# Shaping a minibinder against an SCP2 domain-containing protein

The binder covers a mostly helical surface on an SCP2 domain-containing protein from Actinomycetes. Tyrosines, methionines and other nonpolar side chains make up much of this patch, with a few polar and charged groups among them. The 94-residue minibinder meets it with helices 2, 3 and 4.

Target sequence: MTATTPLTLDPVELRTALNDDPEFSLQARHWNSTVRIGADGRNWLVRIIDGIVTDVDTAATPFDAWDFQLSGTSEHWAQLLAPVPAAFFQDYYAAMLYHGFAIEGDMQQIMAYYPAIRRSLDVIRALANQEVSA

Starting binder, the initial lead: MSEEDREYIEKKLREVAAFAESVKEEKGGELTPEDRVKLWKDVKRKYAEELKKKYPKHKDKVAGHVYDVMLMVKIGDSPEEIERFIEEFIKELQ

Co-folded model of the target and the binder:
């Protein structure tokens, strides 16, 4: 594509993929959080109770609470989700340092559960690049 | 920024990696969420705050790289990936 494709995360597919991923489940053990994934004014609130993603809410308002967010432009997400990411798009934190991606909120949770957070990027990247079944 | 300053920052970033690896090894190769918070606070105190004070013009970048090196160790990135990340930053500081 010559233009940036908007980030599209099906709520059921995302919840299922995260819960079915053994590494995410391991690293998310006992984690209670609501994580906002944001792209150009759209959002997905990923609600996690005791390590299980219980829902992904795409109808959240600015008044709905979340603990921290992973947000950026459609271009940020296109680069983060590329099968072979460009320099400093391999990881959310590097993208923040070099490209202006936003990681904001409860820093204690971010630092405590970063392996789960980072693994979510692998899961989402796989979803974004999966082939449609024949 | 002088060559001496770049060498000092590079040395400190390698010390962050070594420190984080030693804590991870002490805990049997796996850190709990509580261990990761303590590691972050120790890295902040021992490395990030010092570099911010010494290089205030670059404070956000030096602190950010201290934390990213720590995170790279937490998620199990190879020493080669960590070294490349450090080298790219030092090149940028010219």
């Amino acid at each position: 594509m010559t233009a940036t494709t908007p980030l599209t995360l099906d709520p059921v597919e995302l919840r299922t993929a995260l819960n079915d991923d053994p590494e995410f489940s391991l690293q998310a053990r006992h984690w209670n959080s609501t994580v906002r994934i944001g792209a150009d004014g759209r959002n997905w609130l990923v609600r996690i109770i005791d390590g299980i993603v219980t829902d992904v809410d795409t109808a959240a308002t600015p008044f709905d609470a979340w603990d921290f967010q992973l947000s950026g432009t459609s271009e940020h997400w296109a680069q983060l989700l590329a099968p072979v990411p460009a320099a400093f798009f391999q990881d959310y934190y590097a993208a923040m340092l070099y490209h202006g991606f936003a990681i904001e909120g409860d820093m204690q949770q971010i630092m405590a559960y970063y392996p789960a957070i980072r693994r979510s990027l692998d899961v989402i990247r796989a979803l974004a690049n999966q082939e449609v079944s024949a | 920024m002088s060559e001496e300053d770049r060498e000092y920052i590079e040395k400190k970033l390698r010390e962050v990696a070594a420190f984080a690896e030693s804590v991870k090894e002490e805990k049997g190769g796996e850190l709990t969420p509580e261990d990761r918070v303590k590691l972050w606070k120790d890295v902040k105190r021992k490395y990030a705050e010092e570099l911010k004070k010494k290089y205030p013009k670059h404070k956000d970048k030096v602190a950010g790289h201290v934390y990213d090196v720590m995170l790279m160790v937490k998620i199990g990135d190879s020493p080669e990936e960590i070294e490349r990340f450090i080298e790219e930053f030092i090149k940028e500081l010219q």

All structures and binding effects here are computed rather than measured. Substitutions always refer to the binder.

## 1. K41R, K61N, L71I, K74E

Making K41R, K61N, L71I and K74E yields a binder predicted to grip far less firmly than the current lead. No reliable pose emerges. In the lead's helix 3, L71 rests against target Y93 and Y114, and K74 hydrogen-bonds to the target's M111 backbone. Glutamate cannot donate that bond, which may contribute.

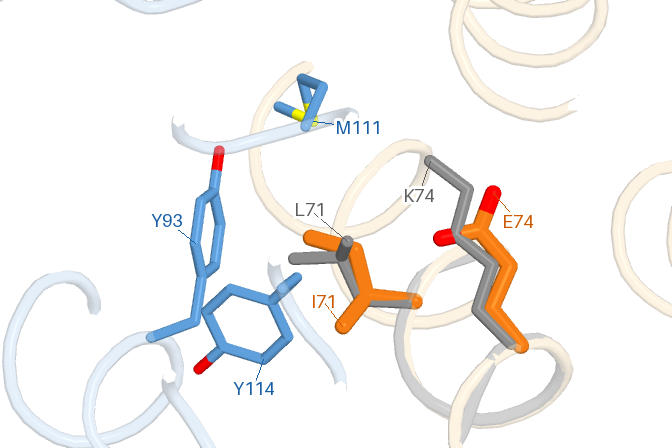
L71I and K74E on the lead's pose near target Y93, M111 and Y114, with old side chains gray, new ones orange and target residues blue. In every panel, a dashed line is a polar contact in that particular model; a bond that most other predictions lack is treated as absent in the text.

## 2. R36I, V37Q, I75M, F89Y

Grafting R36I, V37Q, I75M and F89Y onto the current lead greatly loosens its predicted grip, leaving its placement uncertain. R36, in helix 2, normally hydrogen-bonds to target Q27 and the A112 backbone. An isoleucine side chain can do neither, while V37Q puts a polar group where valine meets target A112.

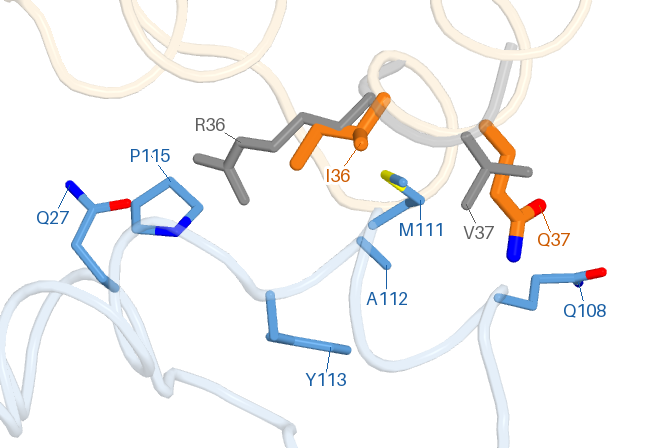
R36I and V37Q on the lead's pose near target Q27, Q108 and A112.

## 3. R36Q, D68N, L71Y, I75L

Scoring R36Q, D68N, L71Y and I75L suggests much poorer binding, with no dependable pose. D68N removes a negative charge near target D91. Any benefit may be outweighed by shortening R36 or reshaping L71 and I75, which both lie against target Y114.

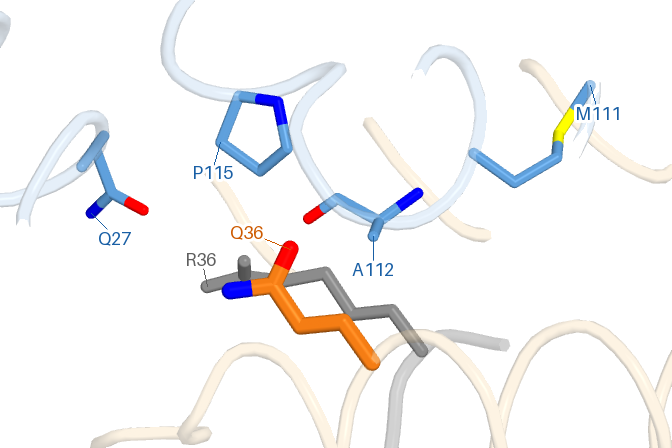
R36Q beside target Q27, M111, A112 and P115.

## 4. W40F, K57R, R84E, F89L

With W40F, K57R, R84E and F89L, the binder is expected to hold far less firmly than the current lead. W40 in helix 2 lies against target M107, Q108 and M111, whereas F40 meets target E13, T16 and A17 in a different pose. The smaller ring may fill the original site less well, though its effect is not isolated.

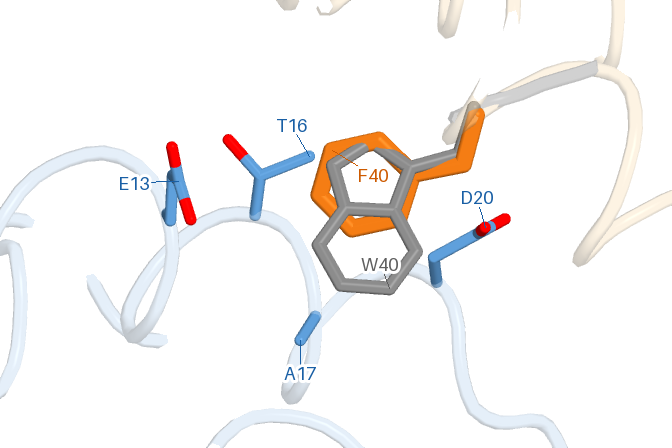
W40F near target E13, T16 and A17, with the lead laid onto the candidate's pose.

## 5. K41T, L71Y, E88D

Adding K41T, L71Y and E88D to the current lead sharply weakens its modelled grip. The pose changes: position 71 leaves target Y93 and Y114 for D20, and binder position 88, in helix 4, loses target F88. Tyrosine may be too bulky for the leucine's place.

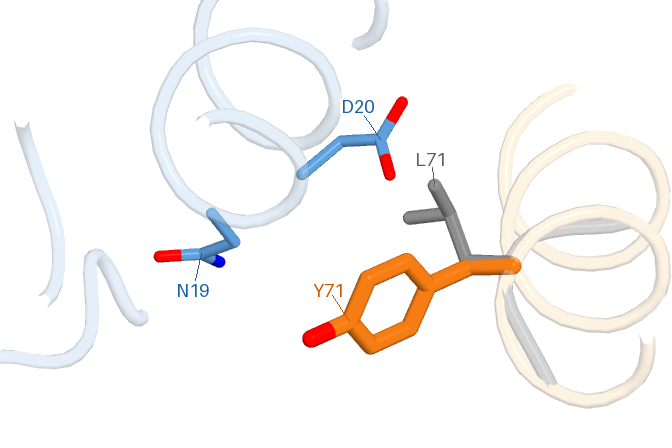
L71Y near target N19 and D20, with the lead laid onto the candidate's pose.

## 6. W40F, Y67I, I75R

Modelling W40F, Y67I and I75R suggests much poorer binding, and no trustworthy pose results. Y67I removes a helix 3 ring that touches target Y93. I75R brings positive charge to a position facing target Y114, P115 and R118, where the arginines could repel.

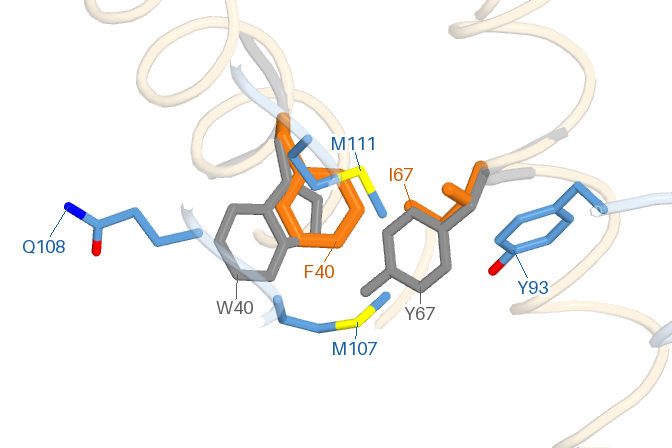
W40F and Y67I on the lead's pose near target Y93, M107, Q108 and M111.

## 7. K41G, K61Q, Y67L, L71M

Combining K41G, K61Q, Y67L and L71M yields a far weaker predicted grip than the current lead's. The candidate cannot be placed reliably. Y67 and L71 both contact target Y93 in the lead, so changing them together may disturb that packing, and glycine could destabilize helix 2.

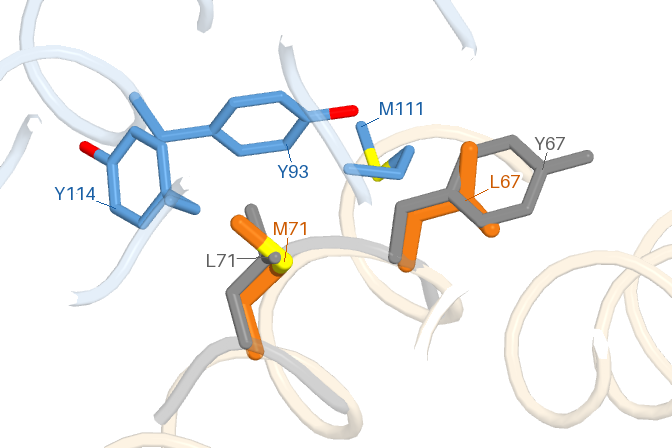
L71M and Y67L beside target Y93, M111 and Y114.

## 8. R36K, Y67L, L71N, F85L

Grafting R36K, Y67L, L71N and F85L onto the current lead greatly loosens its computed grip and leaves the pose unresolved. Lysine keeps R36's charge but lacks its forked hydrogen-bonding group. L71N makes a nonpolar contact polar, and F85L removes a helix 4 ring from beside target F88. Any of these could matter.

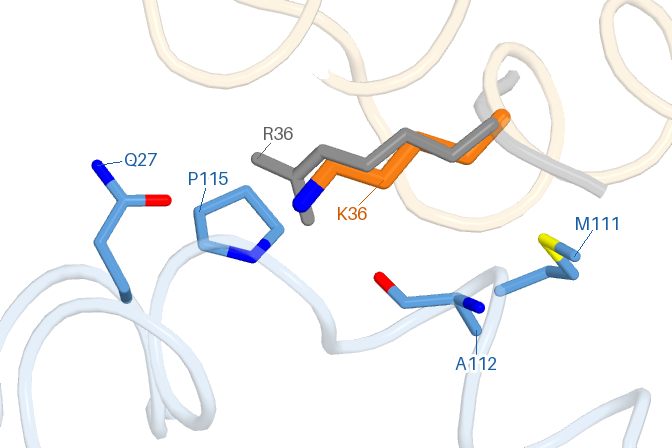
R36K on the lead's pose near target Q27, A112 and P115.

## 9. P33I, K74W, E88F, E92Y

Scoring P33I, K74W, E88F and E92Y points to much poorer binding. Position 33 still touches target A112 and Y113, and the new phenylalanine meets target F88. W74 trades a backbone hydrogen bond for packing against target M111, while position 92 loses target Y98. Binder Y67 and L71 gain contacts but V37, M70 and I75 lose some, suggesting that the added bulk shifts the fit.

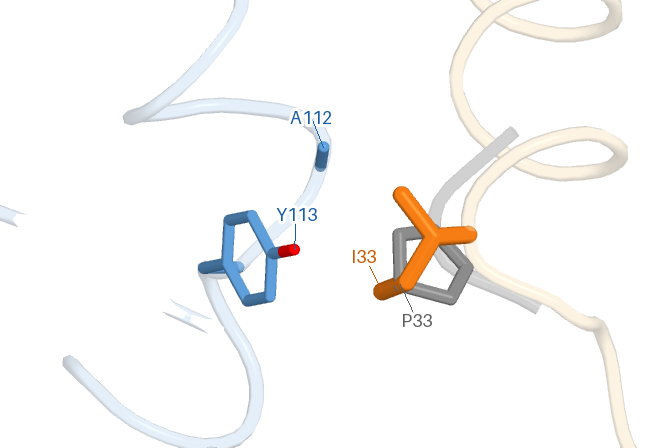
P33I beside target A112 and Y113.

## 10. P33W, R36I, V37F

Making P33W, R36I and V37F yields a binder expected to grip far less firmly than the current lead, without a credible pose. The original residues cluster around target A112. Large rings may crowd this close approach, and R36's hydrogen-bonding group is gone.

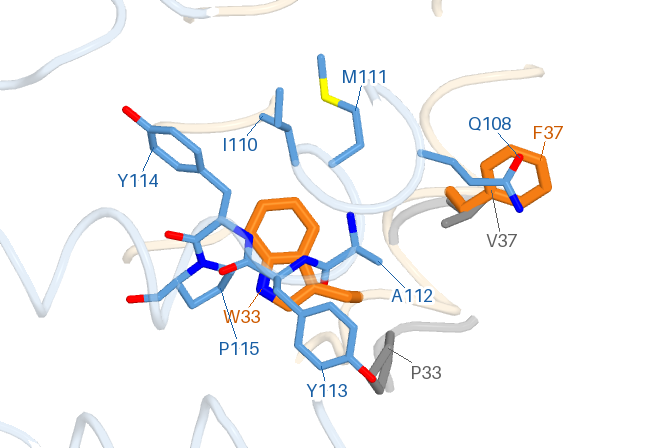
P33W and V37F on the lead's pose near target Q108, A112 and Y113.

## 11. K41Y, Y67F, D68L

Grafting K41Y, Y67F and D68L onto the current lead greatly improves its predicted grip, and this candidate becomes the lead. Y41 hydrogen-bonds to target Q108, which lysine only grazes, and F67 stays against target Y93. L68 keeps the contacts with target Y93 and L97, adds A94, and removes the like charge beside target D91. Relieving that repulsion plausibly helps.

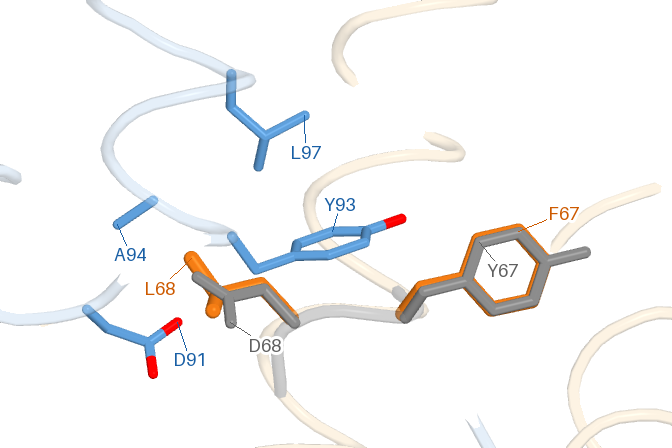
D68L and Y67F beside target D91, Y93, A94 and L97.

## 12. Y41K, F67Y, E88A

Scoring Y41K, F67Y and E88A suggests roughly unchanged binding, so the current lead stays. The hydrogen bond to target Q108 disappears, Y67 still meets target Y93, and binder position 88 remains peripheral. Reversing the changes at 41 and 67 apparently costs little, which points to D68L as the main source of the preceding gain.

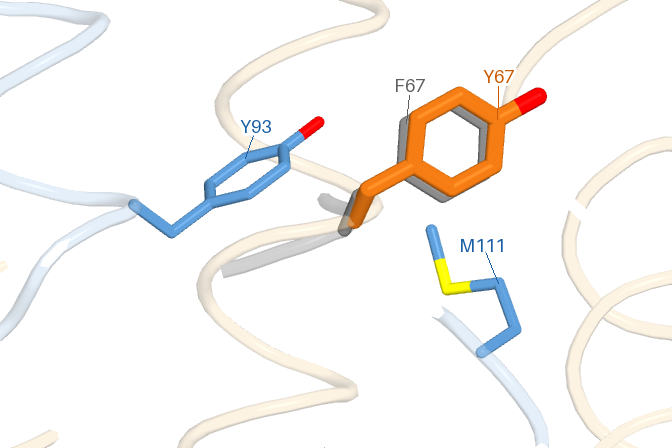
F67Y beside target Y93 and M111.

## 13. R36M, Y41L, G64L

With R36M, Y41L and G64L, the binder is predicted to hold far less firmly than the current lead, and its pose is uncertain. The side chains that hydrogen-bond to target Q27, A112 and Q108 become nonpolar. G64 in helix 3 skims target Y93 and L97, where leucine may lack room.

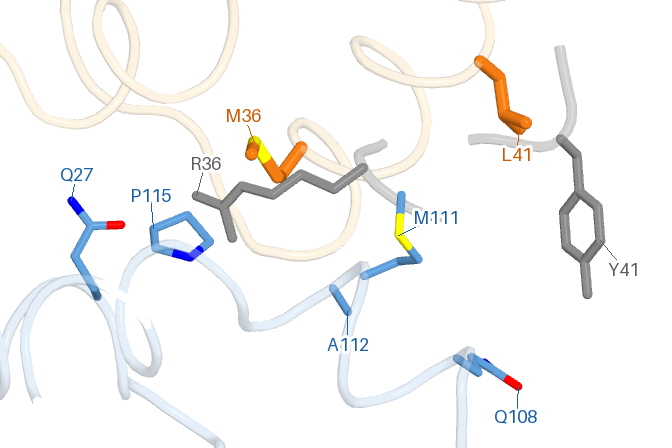
R36M and Y41L beside target Q27, Q108 and A112.

## 14. H65I, L68I, F85I

Adding H65I, L68I and F85I to the current lead greatly loosens its modelled grip. I65 touches target L97 but gives up histidine's hydrogen bond and packing with target Y98. I68 misses target A94, and binder F67 loses target Y93, although I85 retains target F88. Isoleucine branches near the backbone and may suit these helical positions poorly.

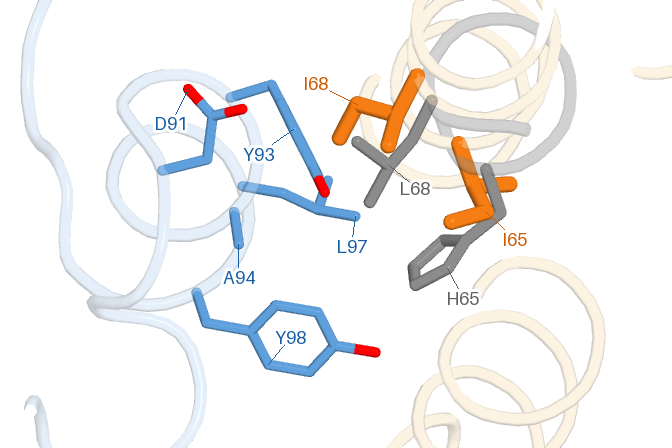
L68I and H65I beside target Y93, A94, L97 and Y98.

## 15. W40L, H65A, L68S

Modelling W40L, H65A and L68S suggests much poorer binding, with no convincing pose. Each substitution shrinks a contacting side chain, probably thinning the packing against target M107, M111, Y98 and L97 all at once.

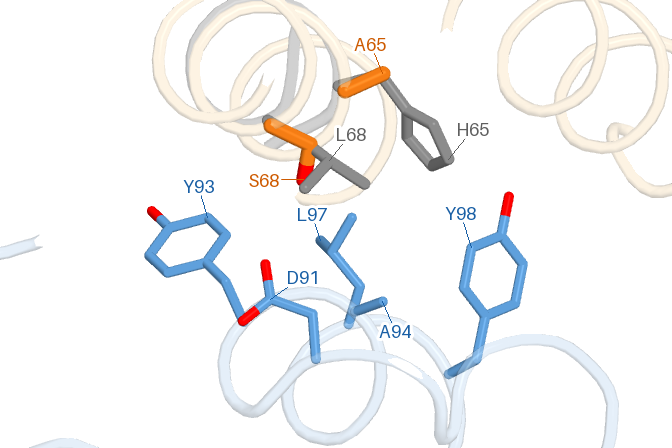
L68S and H65A beside target Y93, A94, L97 and Y98.

## 16. Y41K, L68G, K74I, E88A

Combining Y41K, L68G, K74I and E88A yields a binder predicted to grip more firmly than the current lead, which it replaces. I74 packs against target P115, which the lead's lysine only brushes. G68 gives up leucine's packing, but the binder's G64 backbone now hydrogen-bonds to target Y93, L71 reaches target M111, and F85 meets target L97. Meanwhile, F67 eases away from target Y93 and I75 from target P115.

Glycine may let helix 3 settle differently while keeping acid away from target D91. Y41K and E88A appear in the neutral candidate 12, so L68G and K74I are the likelier contributors, though their effects cannot be separated.

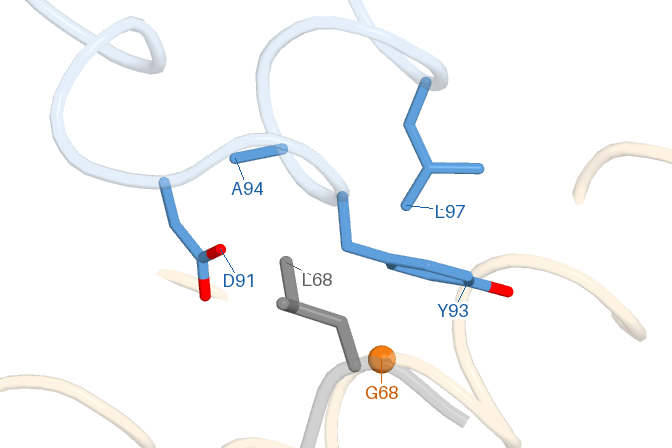
L68G beside target D91, Y93, A94 and L97.

## 17. W40Y, F67Y, I75V

Grafting W40Y, F67Y and I75V onto the current lead leaves its predicted grip about the same, and they are not carried forward. Y40 preserves the contacts with target M107, Q108 and M111. Y67 rests against target Y93 and M111, and V75 adds target P115, while binder E92 loses target Y98. These conservative changes seem to cover the patch comparably.

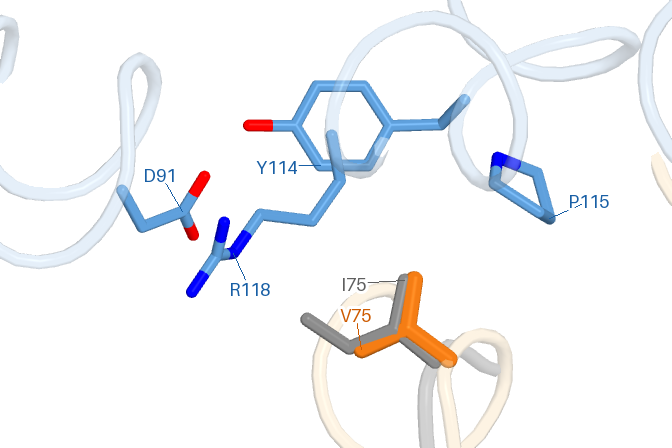
I75V beside target D91, Y114, P115 and R118.

## 18. P33L, V37R, G64W, L71Q

Scoring P33L, V37R, G64W and L71Q suggests much poorer binding, with no reliable placement. Tryptophan probably obstructs the approach of the G64 backbone to target Y93. V37R adds bulk and charge near target Q108 and A112, and L71Q puts an amide where leucine meets target Y93, M111 and Y114.

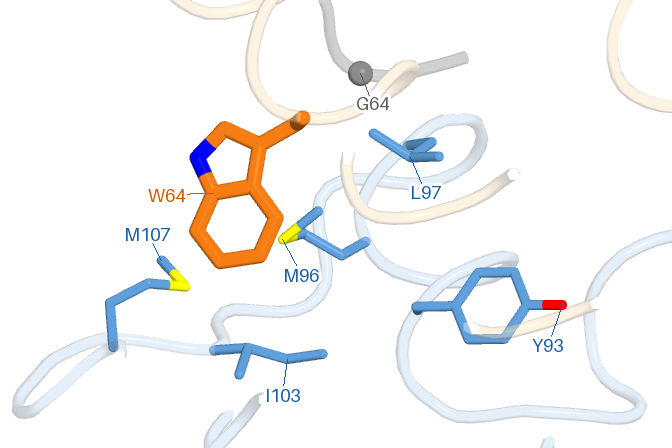
G64W beside target Y93, M96, L97 and M107.

## The resulting design

Candidate 16 is the best overall, with far stronger predicted binding than the start and a confidently modelled interface. Its net substitutions are Y67F, D68G, K74I and E88A.

Final sequence: MSEEDREYIEKKLREVAAFAESVKEEKGGELTPEDRVKLWKDVKRKYAEELKKKYPKHKDKVAGHVFGVMLMVIIGDSPEEIERFIEAFIKELQ

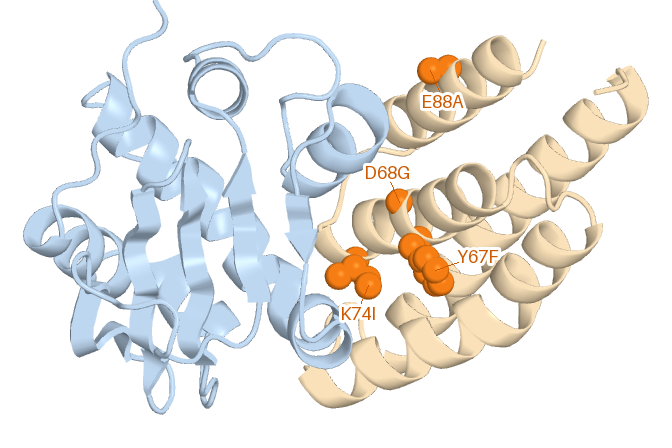
The final complex, with the target pale blue, the binder pale orange and side chains that differ from the start as orange spheres.

## What this target wants

On binder helix 2, the predictions favor compact P33 and V37 around target A112, R36 bonding to that residue's backbone, and tryptophan or tyrosine at 40 against target M107, Q108 and M111. On helix 3, they favor glycine at 64 beside target Y93, histidine at 65 facing target Y98, and phenylalanine or tyrosine at 67. Aliphatic L71, I74 and I75 or V75 cover the area around target Y114 and P115, with F85 supporting from helix 4.

The clearest preference is against an acid at binder position 68, near target D91. Leucine and glycine there both appear in leads, but neutrality alone is no guarantee: candidates carrying asparagine, isoleucine or serine alongside other changes fare poorly.

The predictions also disfavor bulk at 33, 37 and 64, and replacing R36, H65 or L71. Because those substitutions always come in groups, these cautions remain inferences.